# Mutating a nanobody against ribosomal protein bS16

The target chain ends in an isoleucine, a greasy side chain on a short loop beside a helical surface. It belongs to bS16, a small ribosomal subunit protein from an unclassified Candidatus Omnitrophota bacterium.

Target sequence: MAAVIRLKRLGTKKKPHQRIIVIDSHKGRDMKAIEELGFYDPTKTPAFGNLKKERILHWIKMGAKPSPAVANIFRKSGII

Starting nanobody: QVQLVESGGGLVQAGGTLKLSCAASGSTSSIDNMAWYRQAPGKQRELVASILADVFIDYADSVKGRFTISKDNAENTLYLRMNSLKPEDTAVYYCKASSYTDYYTTRYWGQGTQVTVSS

Here is the predicted structure of the unmutated complex.
Amino acid sequence: MAAVIRLKRLGTKKKPHQRIIVIDSHKGRDMKAIEELGFYDPTKTPAFGNLKKERILHWIKMGAKPSPAVANIFRKSGII
Amino acid sequence: QVQLVESGGGLVQAGGTLKLSCAASGSTSSIDNMAWYRQAPGKQRELVASILADVFIDYADSVKGRFTISKDNAENTLYLRMNSLKPEDTAVYYCKASSYTDYYTTRYWGQGTQVTVSS
Repeated sequence: MAAVIRLKRLGTKKKPHQRIIVIDSHKGRDMKAIEELGFYDPTKTPAFGNLKKERILHWIKMGAKPSPAVANIFRKSGII
Repeated sequence: QVQLVESGGGLVQAGGTLKLSCAASGSTSSIDNMAWYRQAPGKQRELVASILADVFIDYADSVKGRFTISKDNAENTLYLRMNSLKPEDTAVYYCKASSYTDYYTTRYWGQGTQVTVSS
């Protein structure tokens, strides 16, 4: 199973924000999140929150691949 | 409960190679992330390379293609092989280990090992 961890855009035109999600790269990857791991809102300081560190570690151990944007969030949050 | 001891630093000419080691002891089964940081005089400590969950490796752009991080889980030792060294790589290199729960992040740092690259 090839899972990825990426950002999913949510919110309104006035208040866009994104969720950090796990998705199966072989299925409808824009439609179905396996799990939500946190959020990203570039209008806030810090721009990330509610990071589920143990769940992030679980998915990384299962071979999930973070997108470059998610990897950057991991660096800024101190997960890395 | 985790102790980190770096070794392998030294003086080397530009273009040279060094291999750093970081021996971890204590409650090592709880370690979720290991990383190398470096700090040059007058600069902030910066990430060089990391291994998250023994699977996800990340490198600073300035060292990609030149440095290789690896870990020997049987020896609980983190390595950094540094090739094509430049004077800009001169710094104290620190080993970091992190342990996470939903409530805490616990970080452990080594004392550092000096790397000096002469031109």

All structures and binding outcomes here were computed, and none was checked by experiment. Numbering runs sequentially along each chain, without an antibody scheme.

At the start, the nanobody's CDR2 covered a hydrophobic patch that included target L57, I60, P66, A71, I79 and I80, while CDR3 lay by target K53 and E54. Each variant was made from the best design so far, the incumbent, and compared with it. Mutations always refer to the binder.

## D102Y + R107T

In CDR3, D102 sat near the like-charged target E54, and R107 grazed target S77 and G78. Predicted affinity decreased, and the starting design stayed. The variant could not be placed reliably, so removing an apparent charge repulsion was not enough to improve this pair.

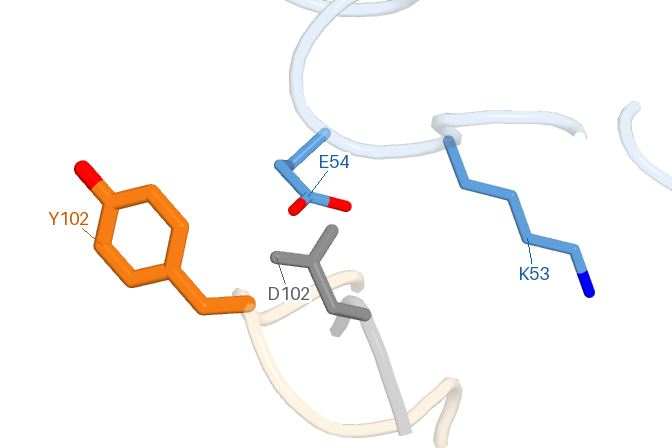
D102Y is shown near target K53 and E54, with the old side chain gray, the new one orange and target residues blue. The close-ups each come from a single predicted structure, whose polar contacts are dashed; the text counts only contacts that most of the models share.

## D32R + D58R

D32 in CDR1 rested against target L57, and D58 in CDR2 formed a salt bridge with target R75. The pair was computed to be unfavorable and was dropped. Its binding mode was uncertain, though an arginine at 58 would plausibly repel target R75.

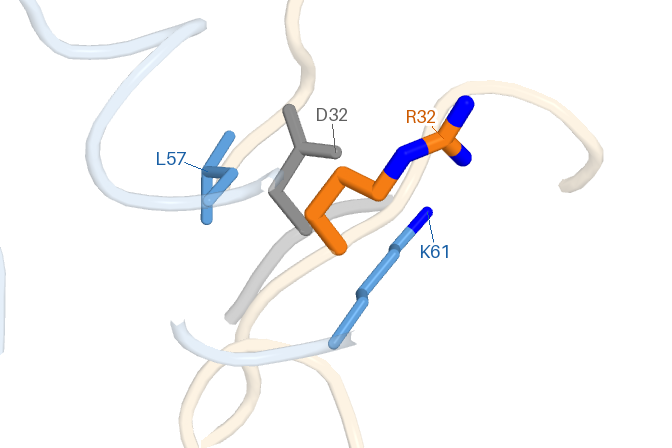
D32R is overlaid on the earlier pose beside target L57 and K61.

## L52Q + D58N

CDR2's L52 leaned on target L57 and I79, while D58 paired with target R75. Predicted binding was weaker, leaving the incumbent in place. No dependable pose emerged, but a polar glutamine probably suited those hydrocarbon neighbors less than leucine did.

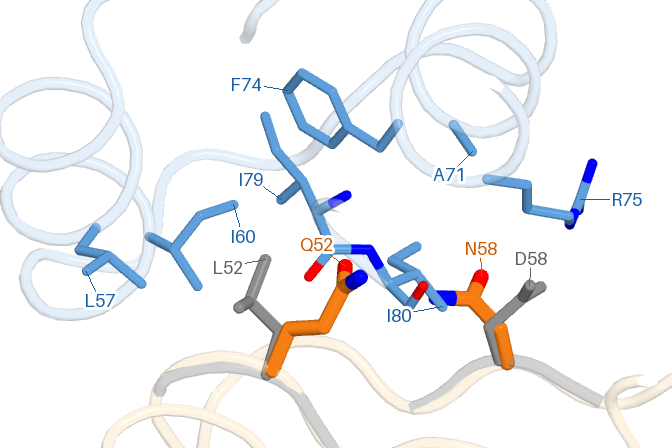
L52Q + D58N is overlaid on the earlier pose among target L57, I60, R75, I79 and I80.

## N33L + R107D

N33 in CDR1 brushed target I79 and I80, and R107 skimmed target S77 and G78. This variant had lower predicted affinity and was set aside. With such faint original contacts and no trustworthy new pose, the cause remained unclear.

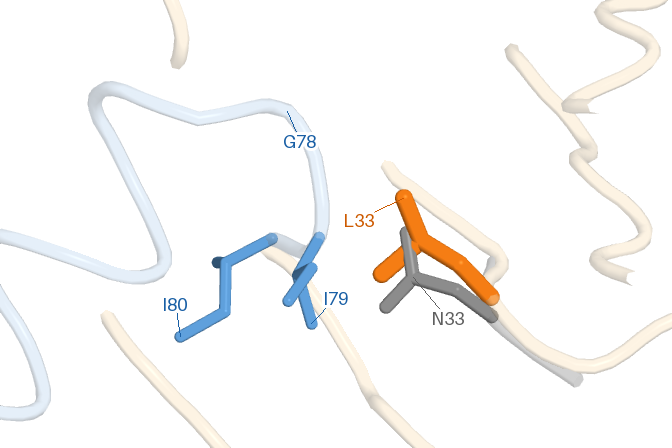
N33L is shown with target G78, I79 and I80.

## N33L + F56W

N33 lay at the fringe of target I79 and I80, while F56 in CDR2 contacted target P66, A71 and I80. Predicted affinity increased greatly, and this variant became the incumbent.

L33 settled against target I80. W56 kept the phenylalanine's partners and also reached target I60 and F74, suggesting that its larger ring filled the hydrophobic patch better. Meanwhile, a hydrogen bond to the target G78 backbone passed from Y100 to R107, and L52 lost touch with target I79. Neither mutation was tested alone, so the credit belonged to the pair.

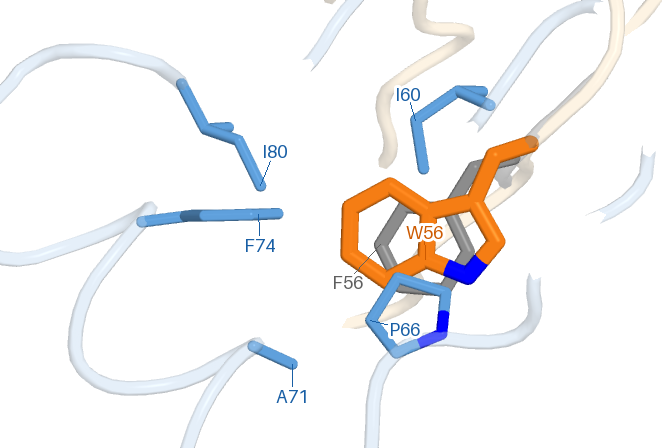
F56W is shown among target I60, P66, A71, F74 and I80.

## K96P + Y100F + D102N

In CDR3, K96 and Y100 hydrogen-bonded to the backbones of target I80 and I79, respectively. Y100 also lay against target K53, L57 and I79, and D102's backbone bonded to target E54. Predicted binding was far weaker, and the variant was discarded. Its pose was unresolved, but proline and phenylalanine lack the side-chain donors that had probably secured the target's tail.

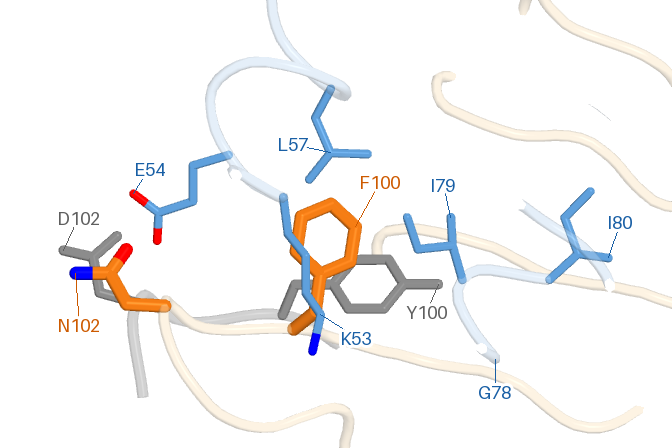
Y100F + D102N is overlaid on the earlier pose near target K53, E54, L57 and I79.

## V55I + D58H + Y100S

V55 in CDR2 touched target I60, D58 met target R75 and I80, and Y100 spanned target K53, L57 and I79. The set was predicted to diminish binding sharply and was not kept. No reliable complex emerged, though serine seemed too short to cover the tyrosine's surface.

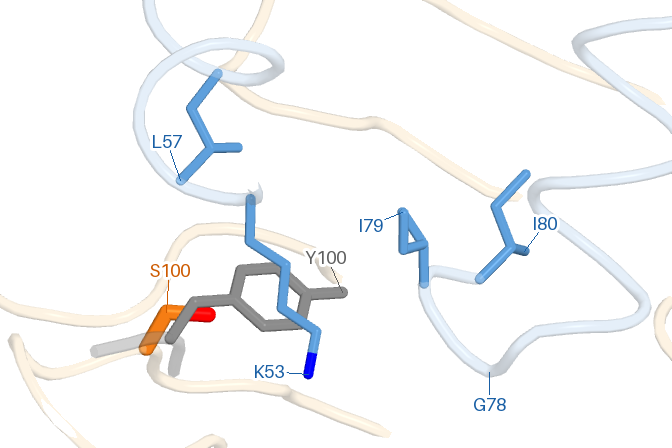
Y100S is overlaid on the earlier pose by target K53, L57 and I79.

## D58A + Y59Q + Y100N

D58 held the salt bridge to target R75, which neighboring Y59 only grazed, and Y100 bonded to the target I79 backbone. Predicted affinity was much lower, so the incumbent stood. The pose was uncertain, and the loss could have come from either CDR2 or CDR3.

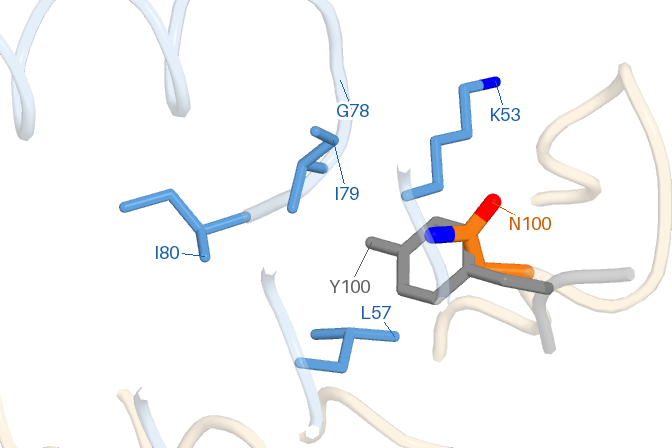
Y100N is shown with target K53, L57 and I79.

## D32Q + T105Y

D32 bordered target L57, and T105 in CDR3 hydrogen-bonded to target K53. Computed to be strongly unfavorable, the pair was rejected. Both replacements were larger and may have crowded the interface, although no credible pose was available to confirm this.

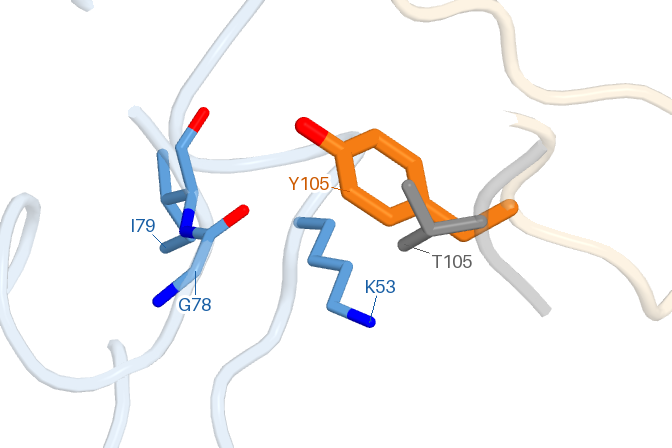
T105Y is overlaid on the earlier pose near target K53, G78 and I79.

## V55T + Y100N + D102T

V55 rested on target I60, Y100 covered target K53, L57 and I79, and D102 adjoined target E54. Predicted affinity decreased, and the incumbent remained.

T55 touched target K61 and hydrogen-bonded with target I60 and K65, while T102 added a bond to target E54. N100, however, retained only target L57. The new polar contacts apparently failed to make up for the tyrosine's packing and backbone bond.

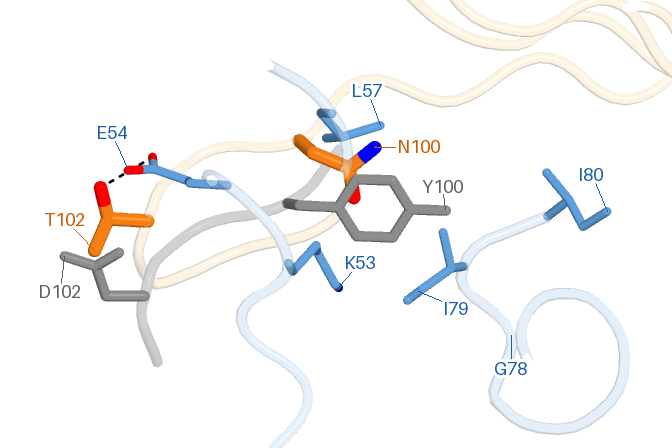
Y100N + D102T is shown beside target K53, E54, L57 and I79.

## D32N + Y103S

D32 lay against target L57, whereas Y103 in CDR3 had no lasting target contact. Predicted affinity was higher, and both mutations were carried forward.

N32 still touched target L57, S103 remained unengaged, and L52 gained contact with target I60. A neutral amide may sit more comfortably beside leucine than a similarly sized charged group, but the contacts did little to explain the gain or apportion it.

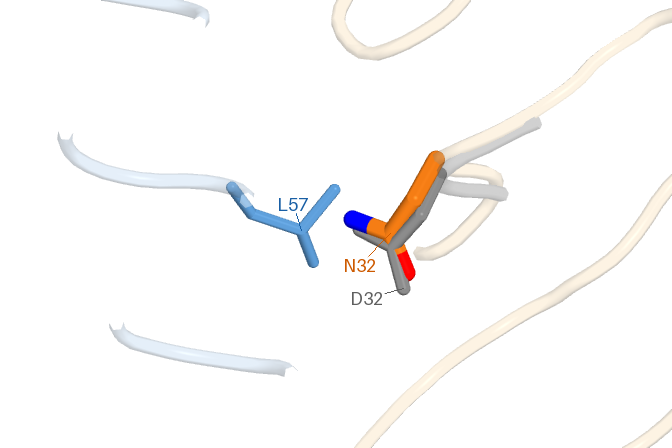
D32N is shown next to target L57.

## Y100H + T101V + D102E

Y100 contacted target L57 and I79, bonding to the latter's backbone. T101 brushed target E54, and D102 pressed against it. Predicted binding weakened greatly, and the set was dropped. The pose was unreliable, but histidine may have lacked tyrosine's reach, and glutamate kept a negative charge near target E54.

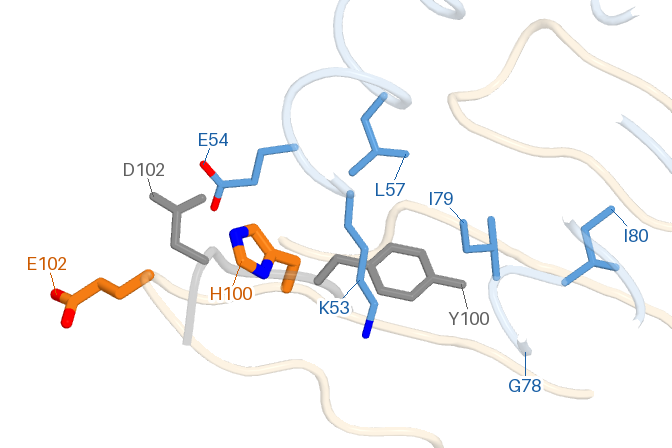
Y100H + D102E is overlaid on the earlier pose near target E54, L57 and I79.

## Y100R + T105I

Y100 and T105 hydrogen-bonded to the target's I79 backbone and K53, respectively. The incumbent survived, as this variant's predicted affinity was far lower. It could not be positioned with confidence. Arginine might have been repelled by target K53, and isoleucine had no hydroxyl to replace threonine's.

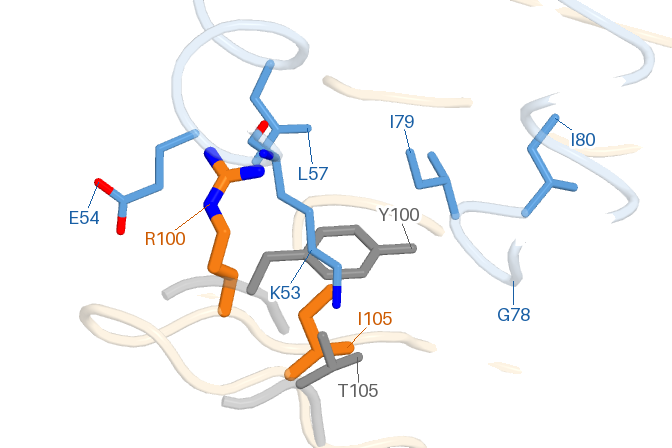
Y100R + T105I is overlaid on the earlier pose by target K53, L57 and I79.

## L33N + A53V + D58Y

L33 touched target I80, A53 in CDR2 met target I60 and K61, and D58 paired with target R75. The combination was predicted to boost binding and became the incumbent.

The restored N33 still contacted target I80, so leucine was not required there. V53 extended to target L57, Y58 exchanged the salt bridge for packing against target A71 and I80, and L52 also reached target I80. W56 lost target I60, and R107 lost its bond to target G78. Broader hydrophobic coverage probably outweighed these losses, though no single mutation could be credited.

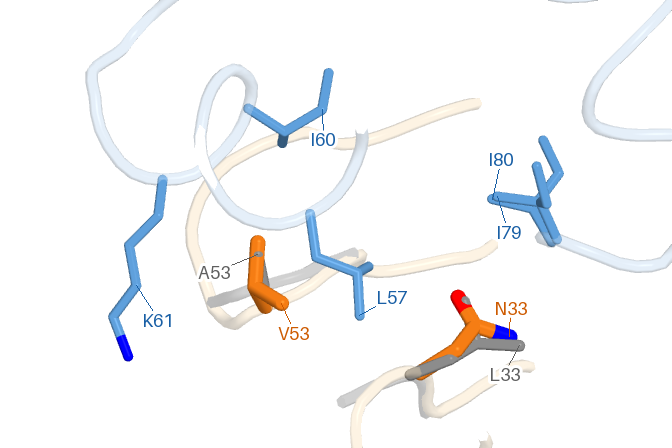
A53V + L33N is shown with target L57, I60, K61, I79 and I80.

## T101D + D102R + R107Q

T101 leaned on target E54, D102 hydrogen-bonded to the backbones of target K53 and E54, and R107 grazed target S77 and G78. Predicted binding was weaker, and the mutations were not retained.

D101 and Q107 made only glancing contacts. R102 kept the bond from its own backbone but formed no salt bridge with target E54. Aspartate's ability to accept backbone hydrogen bonds may have mattered more than its charge mismatch.

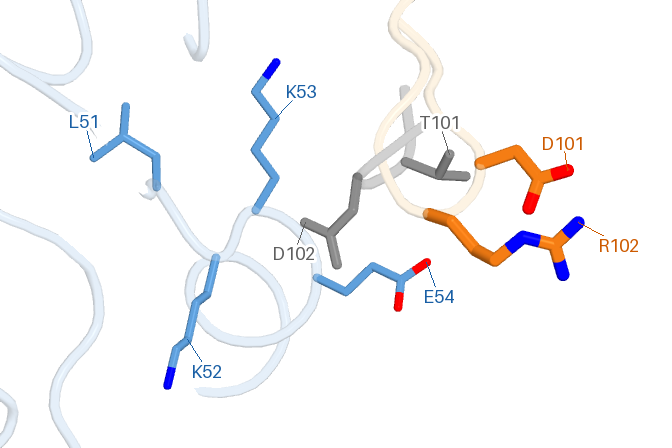
D102R + T101D is shown beside target L51, K52, K53 and E54.

## L52V + Y58K

L52 nestled among target L57, I60, I79 and I80, and Y58 covered target A71 and I80. Predicted affinity decreased steeply, so the incumbent stayed. No convincing pose emerged. Valine may have left a cavity, while lysine would have brought positive charge near target R75.

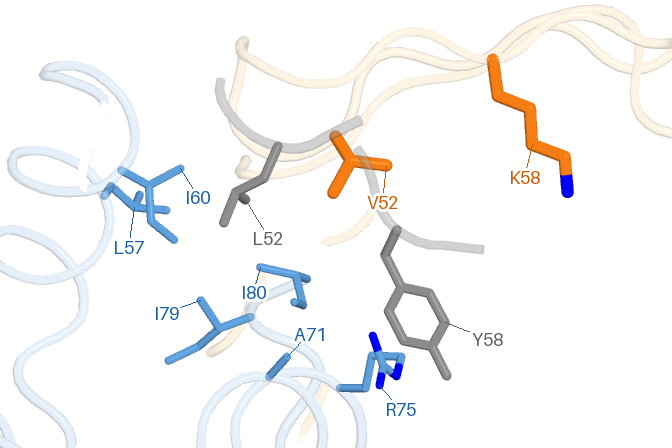
L52V + Y58K is shown among target L57, I60, A71, R75, I79 and I80.

## N32V + T106I

N32 contacted target L57, while T106 in CDR3 had no steady partner. The pair was computed to be highly unfavorable and was discarded.

The binder shifted, leaving V32 only skimming target L57 and K61, with I106 unengaged. L52 traded target L57 and I79 for P66, W56 gained target A64 and K65, and framework L47 lost target I80. Both branched replacements may have altered loop shape, but the contacts did not reveal the trigger.

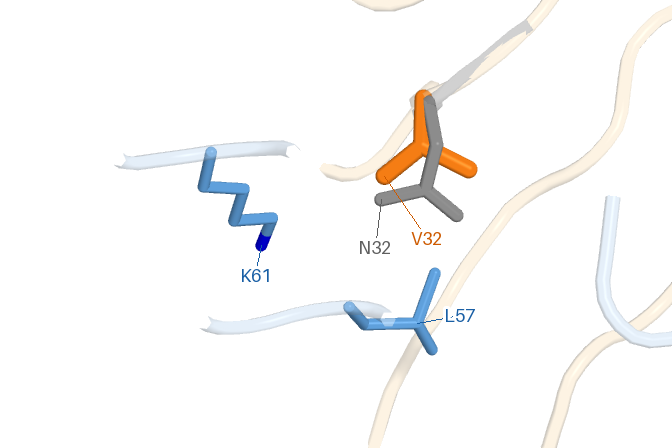
N32V is shown near target L57 and K61, with the old binder overlaid on the new pose.

## L52F + V53W

L52 sat amid target L57, I60, I79 and I80, and V53 touched target L57, I60 and K61. Predicted binding was much weaker, and the variant was rejected. Its placement was uncertain, but adjacent aromatic rings probably overfilled this space.

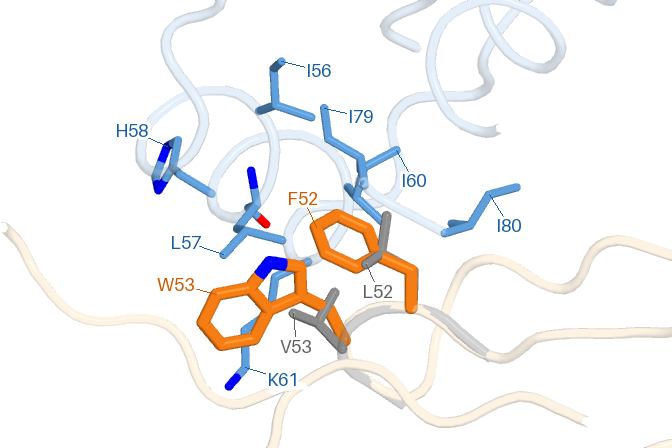
L52F + V53W is overlaid on the earlier pose around target L57, I60, K61, I79 and I80.

## The resulting design

The best design came from the L33N + A53V + D58Y variant and differed from the start by D32N + A53V + F56W + D58Y + Y103S. Its interface was modelled with confidence, and its predicted affinity was far higher than the original's.

Final nanobody: QVQLVESGGGLVQAGGTLKLSCAASGSTSSINNMAWYRQAPGKQRELVASILVDVWIYYADSVKGRFTISKDNAENTLYLRMNSLKPEDTAVYYCKASSYTDSYTTRYWGQGTQVTVSS

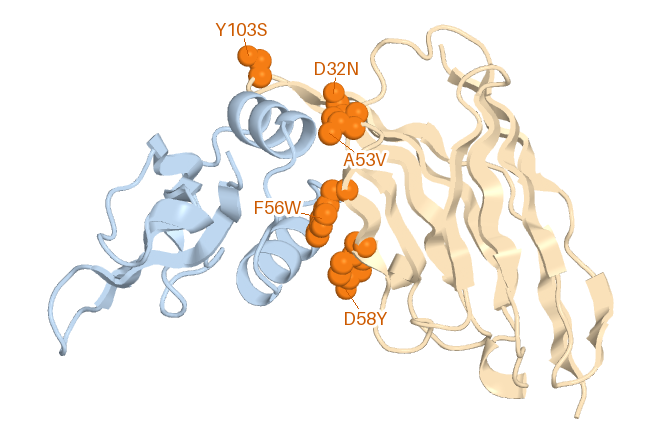
The final complex shows the target in pale blue, the binder in pale orange and side chains that differ from the start as orange spheres.

## What this target wants

The predictions favored fitted hydrophobic coverage from CDR2: leucine at 52 and valine at 53 and 55 against the target's L57, I60 and K61 region, with tryptophan at 56 and tyrosine at 58 around target A71 and I80. The salt bridge to target R75 was dispensable in that setting.

They also favored hydrogen bonds to the target's terminal backbone, from framework Y37 and from K96 and Y100 in CDR3. Every variant replacing Y100 or D102 had lower predicted affinity, even though D102 faced the like-charged target E54. In CDR1, the best design used compact, neutral asparagines beside target L57 and I80.

The predictions argued against resizing binder L52 or making it polar, great bulk at 53, positive charge at 58, and long or branched residues at 32. Because all mutations were tested in combination, these preferences remain inferences.